Student: The target is an IS3 family transposase from Bacillales.

Target sequence: MTKFTSGDKMNAVIRYQDGSESIKDIAKSLRANHEVVRMWIKQFEYHEIQAFEKGYTTYSSQYKLDVLNYMIEHGTSPNEAAVIFNISSPGLIRKWRI

Starting binder: NNAERRRKIRRYGFILRVLARNVAEAGEEGDAENLRDLKEALRRLIKLLAKYPDSPEARKLKKQAMALLAEAERLEKIVSQ

Co-folded model of the target and the binder:
């Protein structure tokens, strides 16, 4: 089972932005599922739109996990965690649980 | 056209900012494999930026990307030994 790095994801994003390769071609070269690569590219485009238009801060996977672990250890709600960690919306934290 | 060129260069700038964060995180985690993958991503981005030699913005981003690539190389050596 192959683990993908953040570099693998960013290589896929850049290759797609170049316009010379399809998602299917990129996935084949990485031995990755076509839908997974599509999700990486759509996730990146979503982050780009959010960063430019709404000013939302994108959060790393480790940061999300740290917040969720803190909430479990201290019994804090998403509303409380949003205040403690200066996260723009408790709805984001609820989505991270999924 | 000029509008499309500006959009592409702006997007490359955003990609560089994401790469800078990823390089820092990979270095902190001691993740040599990810640092090598991130160097490859930076080399690809530098090639794309080189397509716009008459753009001051692209030249500036290219210099920044080359500096980040050098930093990723330094971090890889540190975390590997």
């Amino acid at each position: 089972m192959t683990k993908f790095t953040s570099g693998d994801k960013m290589n896929a994003v850049i290759r797609y932005q170049d316009g010379s390769e399809s998602i299917k071609d990129i996935a084949k070269s990485l031995r990755a599922n076509h839908e997974v690569v599509r999700m990486w590219i759509k996730q990146f485009e979503y982050h780009e739109i959010q960063a430019f238009e709404k000013g939302y801060t994108t959060y790393s996977s480790q940061y999300k996990l740290d917040v969720l672990n803190y909430m479990i250890e201290h019994g804090t709600s998403p509303n409380e965690a949003a205040v403690i960690f200066n996260i723009s919306s408790p709805g984001l934290i609820r989505k991270w649980r999924i | 056209n000029n509008a499309e060129r500006r959009r592409k260069i702006r997007r490359y700038g955003f990609i560089l900012r994401v790469l800078a964060r990823n390089v820092a995180e990979a270095g902190e985690e001691g993740d040599a494999e990810n640092l090598r993958d991130l160097k490859e991503a930076l080399r690809r981005l530098i090639k794309l930026l080189a397509k716009y030699p008459d753009s001051p913005e692209a030249r500036k981003l290219k210099k920044q990307a080359m500096a980040l690539l050098a930093e990723a190389e330094r971090l890889e050596k540190i975390v590997s030994q």

Tutor: All structures and binding effects here are computed, and none are measured.

Student: The first design changes the binder by R10E, F14Q, L19K and E33H. What happens?

Tutor: Arg10 has no steady partner. Phe14 rests against the target's Phe44, His47, Glu48 and Ala51, Leu19 against its Met10, and Glu33 against its Thr5. The design ranks far lower, with no reliable placement on the target. Making two hydrophobic contacts polar may be responsible, but the changes cannot be separated.

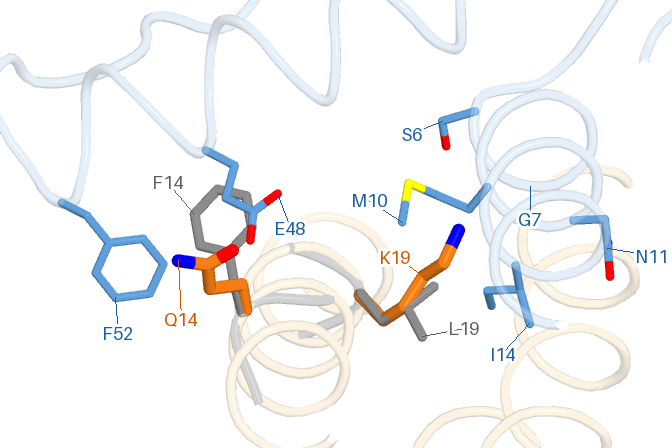
F14Q and L19K on the earlier pose near target Met10 and Glu48, with old side chains gray, new ones orange and target residues blue. Dashes in these pictures mark polar contacts in a single prediction; the description keeps to bonds found in a majority of the models.

Student: What about A41L, where alanine lies against the target's Met10 and Asn11?

Tutor: It is predicted to impair binding severely, leaving no dependable pose. Leucine probably needs more room than there is between these helices.

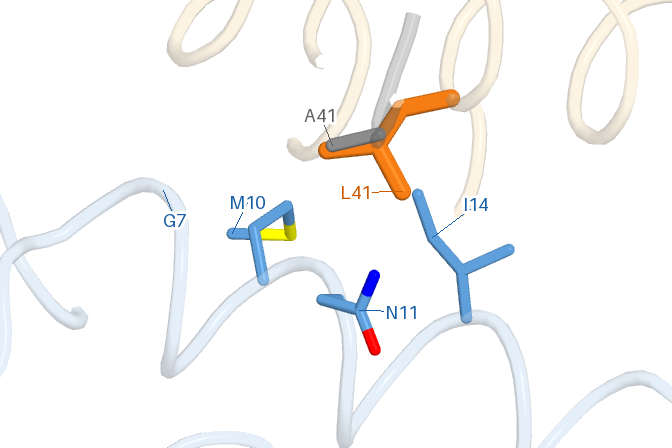
A41L beside target Gly7, Met10, Asn11 and Ile14.

Student: And D37N?

Tutor: Asp37, in the binder's second helix, hydrogen-bonds to the target's Thr5 and Asn11, touches Gly7 and sits near the negative Asp8. The change is predicted to improve binding, so it enters the working design. Asparagine keeps those contacts and adds a hydrogen bond to Asp8, apparently turning repulsion into attraction.

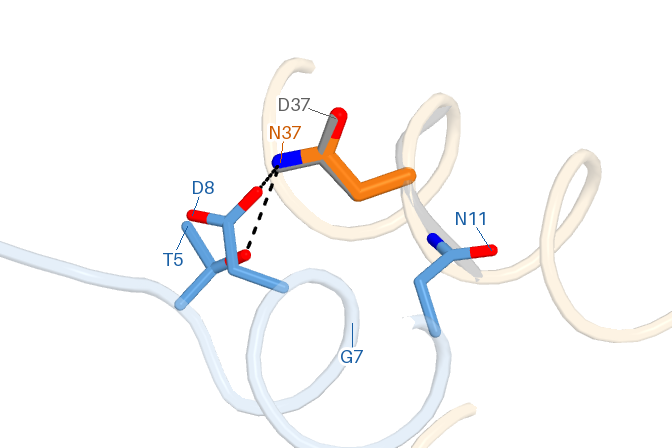
D37N with target Thr5, Gly7, Asp8 and Asn11.

Student: How do A20N, N22L, K51E and E71D fare together?

Tutor: Ala20 touches the target's Phe85, Asn22 its Ser6 and Glu71 its Tyr70, while Lys51 forms a salt bridge with its Asp18. The ranking hardly moves, and the working design stays. The binder shifts and Leu22 reaches the target's Met10, but the other three positions lose their partners. Gains and losses may cancel.

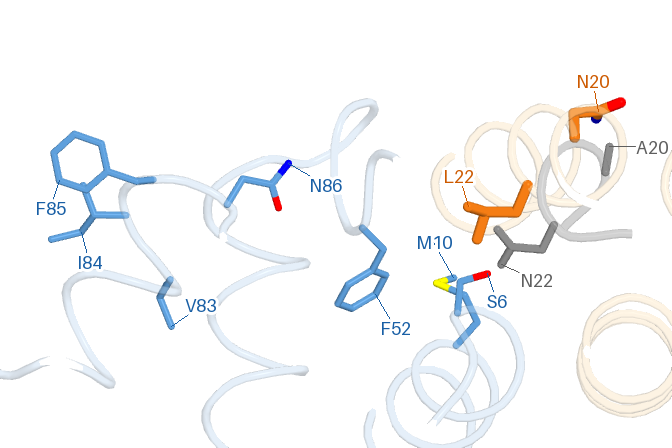
N22L and A20N near target Ser6, Met10 and Phe85.

Student: What follows from Y12W, A20L, N34S and N37I?

Tutor: Tyr12 grazes the target's Gln17, and Ala20 meets its Phe85. Asn34 hydrogen-bonds to the target's Thr5, Ser6 and Gly7 backbone, with Asn37 bonding alongside. This design ranks much lower and has no trustworthy pose. Removing both amides could dismantle that network, though neither change is isolated.

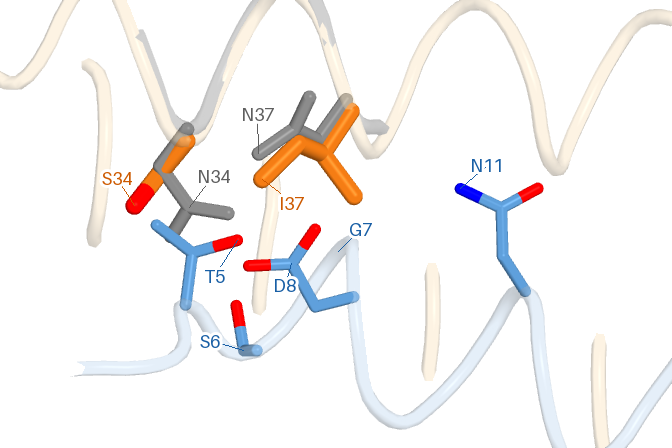
N37I and N34S on the earlier pose, near target Thr5, Ser6 and Asp8.

Student: Does L68I matter? That third-helix leucine only brushes the target's Ile84.

Tutor: Predicted binding is essentially unchanged, so Leu68 stays. Isoleucine sits more fully against Ile84, but this contact seems to count for little.

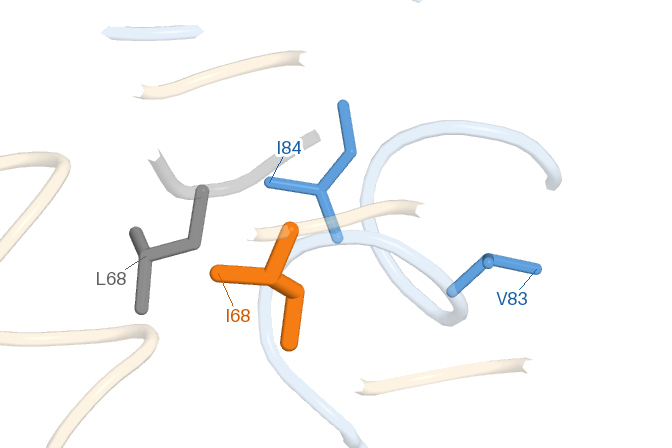
L68I beside target Val83 and Ile84.

Student: What about N34F, L38I, A41G and R74M?

Tutor: Asn34 has its hydrogen bonds, Leu38 covers the target's Gly7, Ala41 adjoins its Asn11, and Arg74 bonds to its His74. Together the changes are predicted to impair binding greatly, and no convincing pose emerges. Phenylalanine cannot replace the amide's bonds, which is one possible cause.

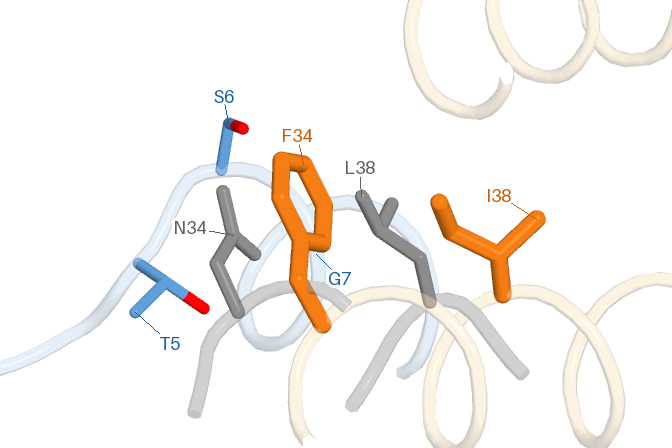
N34F and L38I near target Thr5, Ser6 and Gly7.

Student: And R11P, in the first helix?

Tutor: Arg11 hydrogen-bonds to the target's Gln17 and pairs with its Glu48. The design ranks lower and is dropped. Proline still touches Gln17 but makes neither polar interaction, and it may also strain the helix.

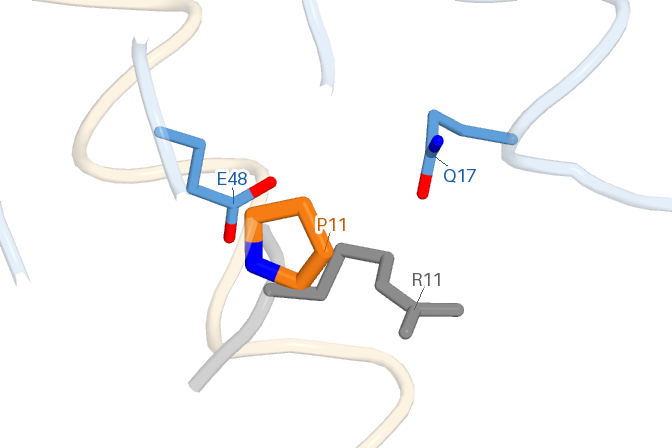
R11P with target Gln17 and Glu48.

Student: E28K reverses a negative charge near the target's Asp66. What does that do?

Tutor: It ranks about level, so Glu28 remains. Lysine does form a salt bridge with Asp66, but the contacts do not explain why that brings no benefit.

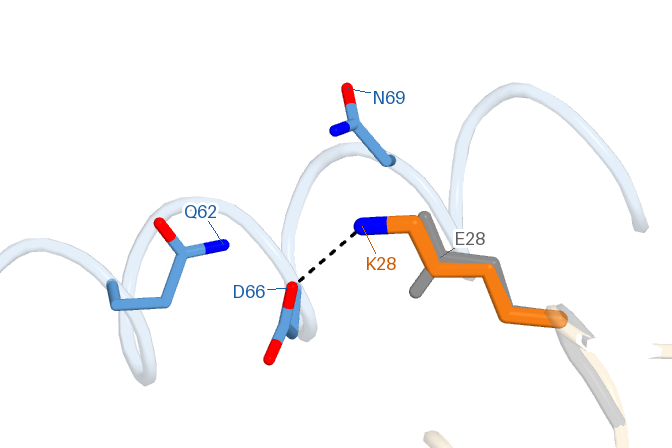
E28K near target Gln62, Asp66 and Asn69.

Student: How about N34G, E40H, A41H and E71V?

Tutor: Asn34 bonds around the target's Thr5, Glu40 and Ala41 sit by its Asn11, and Glu71 by its Tyr70. The design falls far down the ranking, without a reliable pose. Lost hydrogen bonds at 34 and crowding at 41 are both plausible causes.

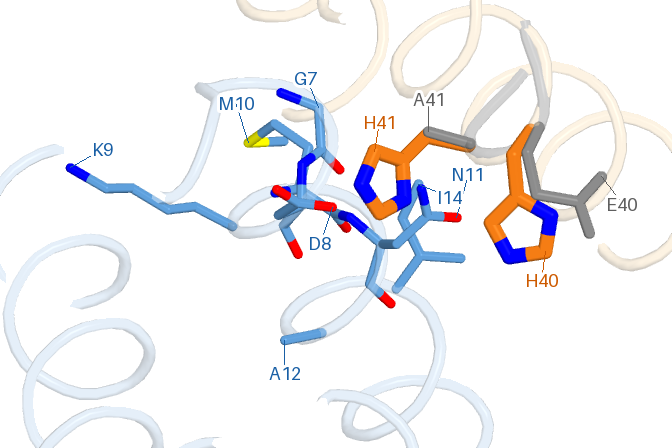
A41H and E40H on the earlier pose, near target Met10 and Asn11.

Student: What does L38K do on its own?

Tutor: Leu38 lies over the target's Gly7. Replacing it is predicted to impair binding sharply, and the placement becomes uncertain. Lysine would probably bury a charge against a surface suited to nonpolar packing.

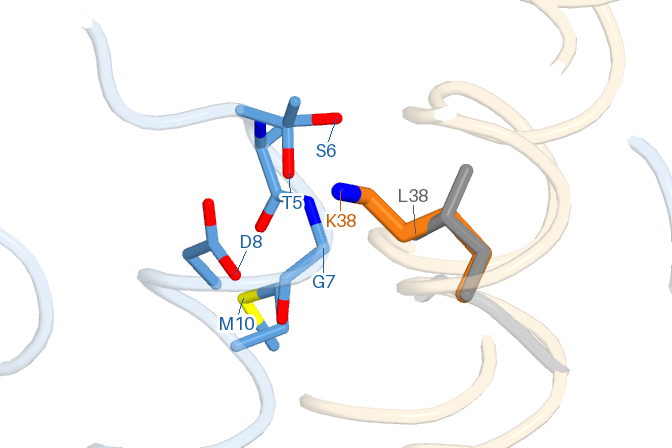
L38K on the earlier pose, near target Ser6, Gly7 and Met10.

Student: And N34R, at the asparagine bonding to the target's Thr5, Ser6 and Gly7?

Tutor: That ranks far lower too, with no credible pose. Arginine can donate hydrogen bonds, but is probably too long for a site fitting a short amide.

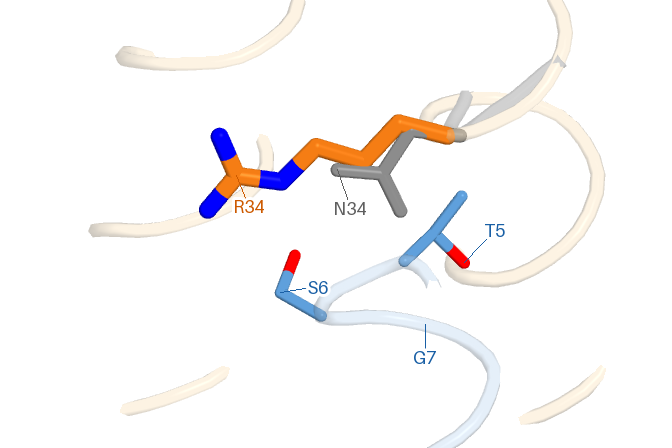
N34R on the earlier pose, beside target Thr5, Ser6 and Gly7.

Student: What about N22M, where asparagine touches only the target's Ser6?

Tutor: It ranks higher and joins D37N in the working design. Methionine also reaches the target's Met10 and Phe52, and that hydrophobic packing likely helps. The pose shifts, bringing the first helix against the target's Ile49, while binder Arg11 loses its salt bridge.

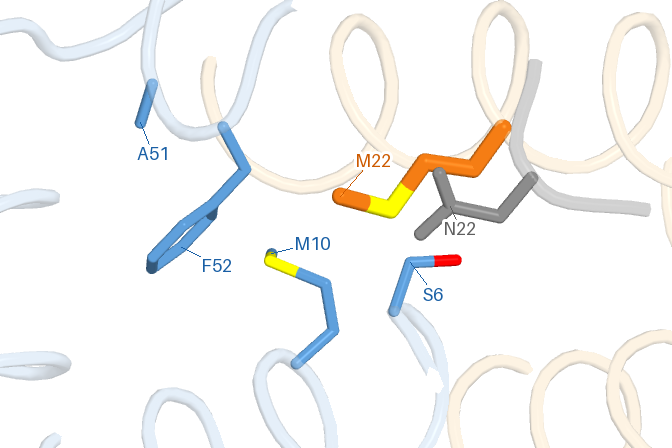
N22M with target Ser6, Met10 and Phe52.

Student: How do F14L, R21E, L38M and L45I compare?

Tutor: Phe14 now touches the target's Glu48 and Ile49, and Arg21 bonds to its backbone at Ile49, Ala51 and Phe52. Leu38 covers the target's Gly7, and Leu45 skims its Ile14. The combination is predicted to impair binding heavily. Ile45 packs more closely, but Leu14 loses Ile49, Met38 makes only faint contact and Glu21 has no partner. Glutamate cannot donate arginine's hydrogen bonds, which may contribute.

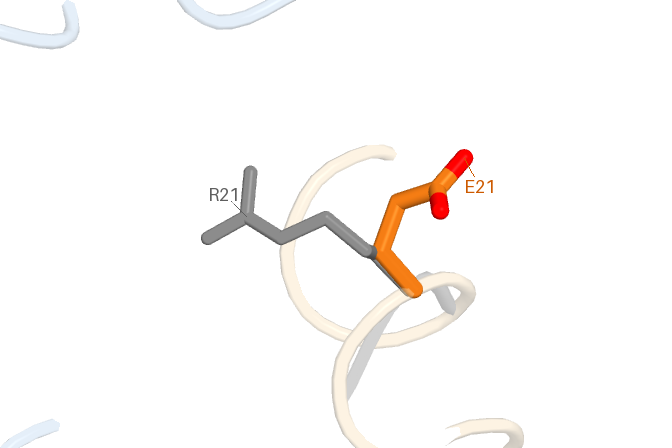
R21E, with the old binder laid onto the new pose and no target residue close enough to draw.

Student: What comes of F14I, V18A, M22L and A41G?

Tutor: Phe14 meets the target's Glu48 and Ile49, Val18 its Met10 and Ile49, and Met22 its Ser6, Met10 and Phe52. Ala41's backbone bonds to the target's Asn11. The set is predicted to improve binding, and all four enter the working design. Binder Ile14 and Ala18 touch the target's Phe44, Leu22 keeps Ser6 and Met10, and Gly41 keeps the backbone bond. Binder Arg21 gains a salt bridge with the target's Glu53. Smaller side chains may let the helices settle closer, though no single change earns the credit.

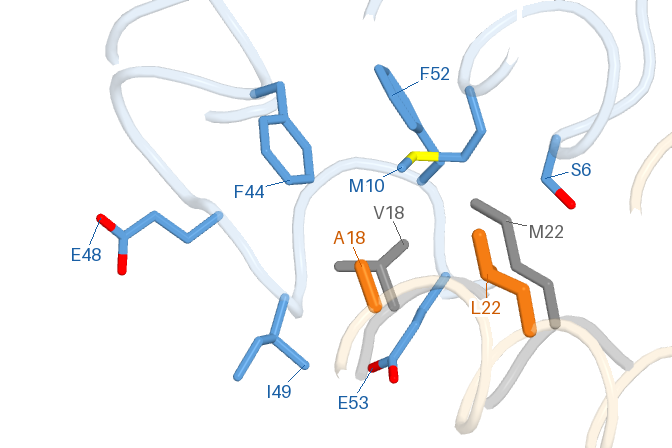
M22L and V18A near target Met10, Phe44 and Glu53.

Student: And I14Y, N34E, E40T and R44W?

Tutor: Binder Ile14 rests on the target's Phe44 and Glu48, Asn34 holds its network, and Glu40 grazes the target's Asn11. Arg44 hydrogen-bonds to that Asn11 and lies along the target's Ile14 and Arg15. The design ranks far lower. Tyr14 loses Phe44, Glu34 loses the Ser6 bond, and Trp44 loses the Asn11 bond, while Thr40 changes little. These losses probably outweigh removing a positive charge near Arg15.

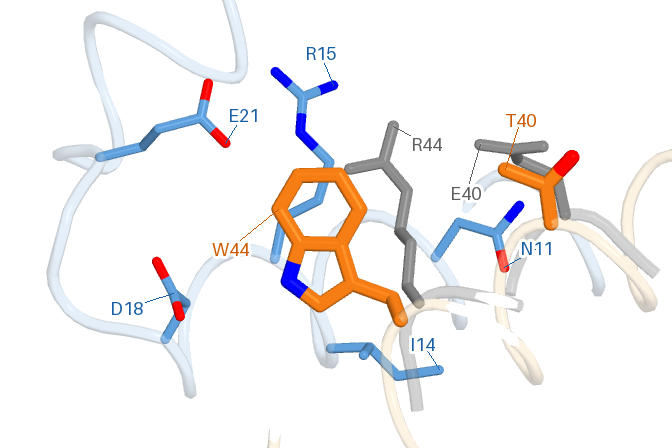
R44W and E40T near target Asn11, Ile14 and Arg15.

Student: Which design is best overall?

Tutor: The one carrying F14I, V18A, N22L, D37N and A41G, which ranks far above the start and has a confidently predicted interface.

Its sequence is: NNAERRRKIRRYGIILRALARLVAEAGEEGDAENLRNLKEGLRRLIKLLAKYPDSPEARKLKKQAMALLAEAERLEKIVSQ

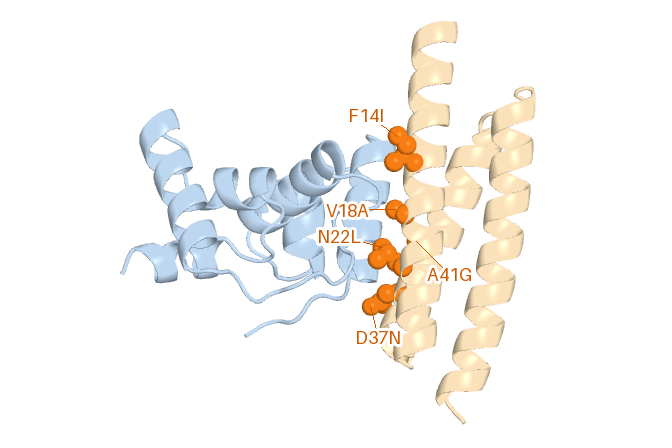
The final complex, with the target pale blue, the binder pale orange and side chains differing from the start as orange spheres.

Student: So what does this target want from a binder?

Tutor: The predictions favor short, neutral amides at binder positions 34 and 37, bonding to the target's Thr5 to Asp8 stretch. They favor leucine at 38 over the target's Gly7, and alanine or glycine at 41 beside its Asn11. The target's Met10 and Phe44 suit modest nonpolar side chains at binder positions 14, 15, 18 and 19, with methionine or leucine at 22, though much of that evidence comes from combined changes.

Around this core, the best model has binder Arg11, Arg21, Arg44 and Lys51 meeting the target's Gln17, Glu53, Asn11 and Asp18, respectively. The predictions argue against bulk at 41, lysine at 38, replacing Asn34, an acid at 37 and proline at 11. Extra contacts at 28 and 68 bring no clear predicted gain.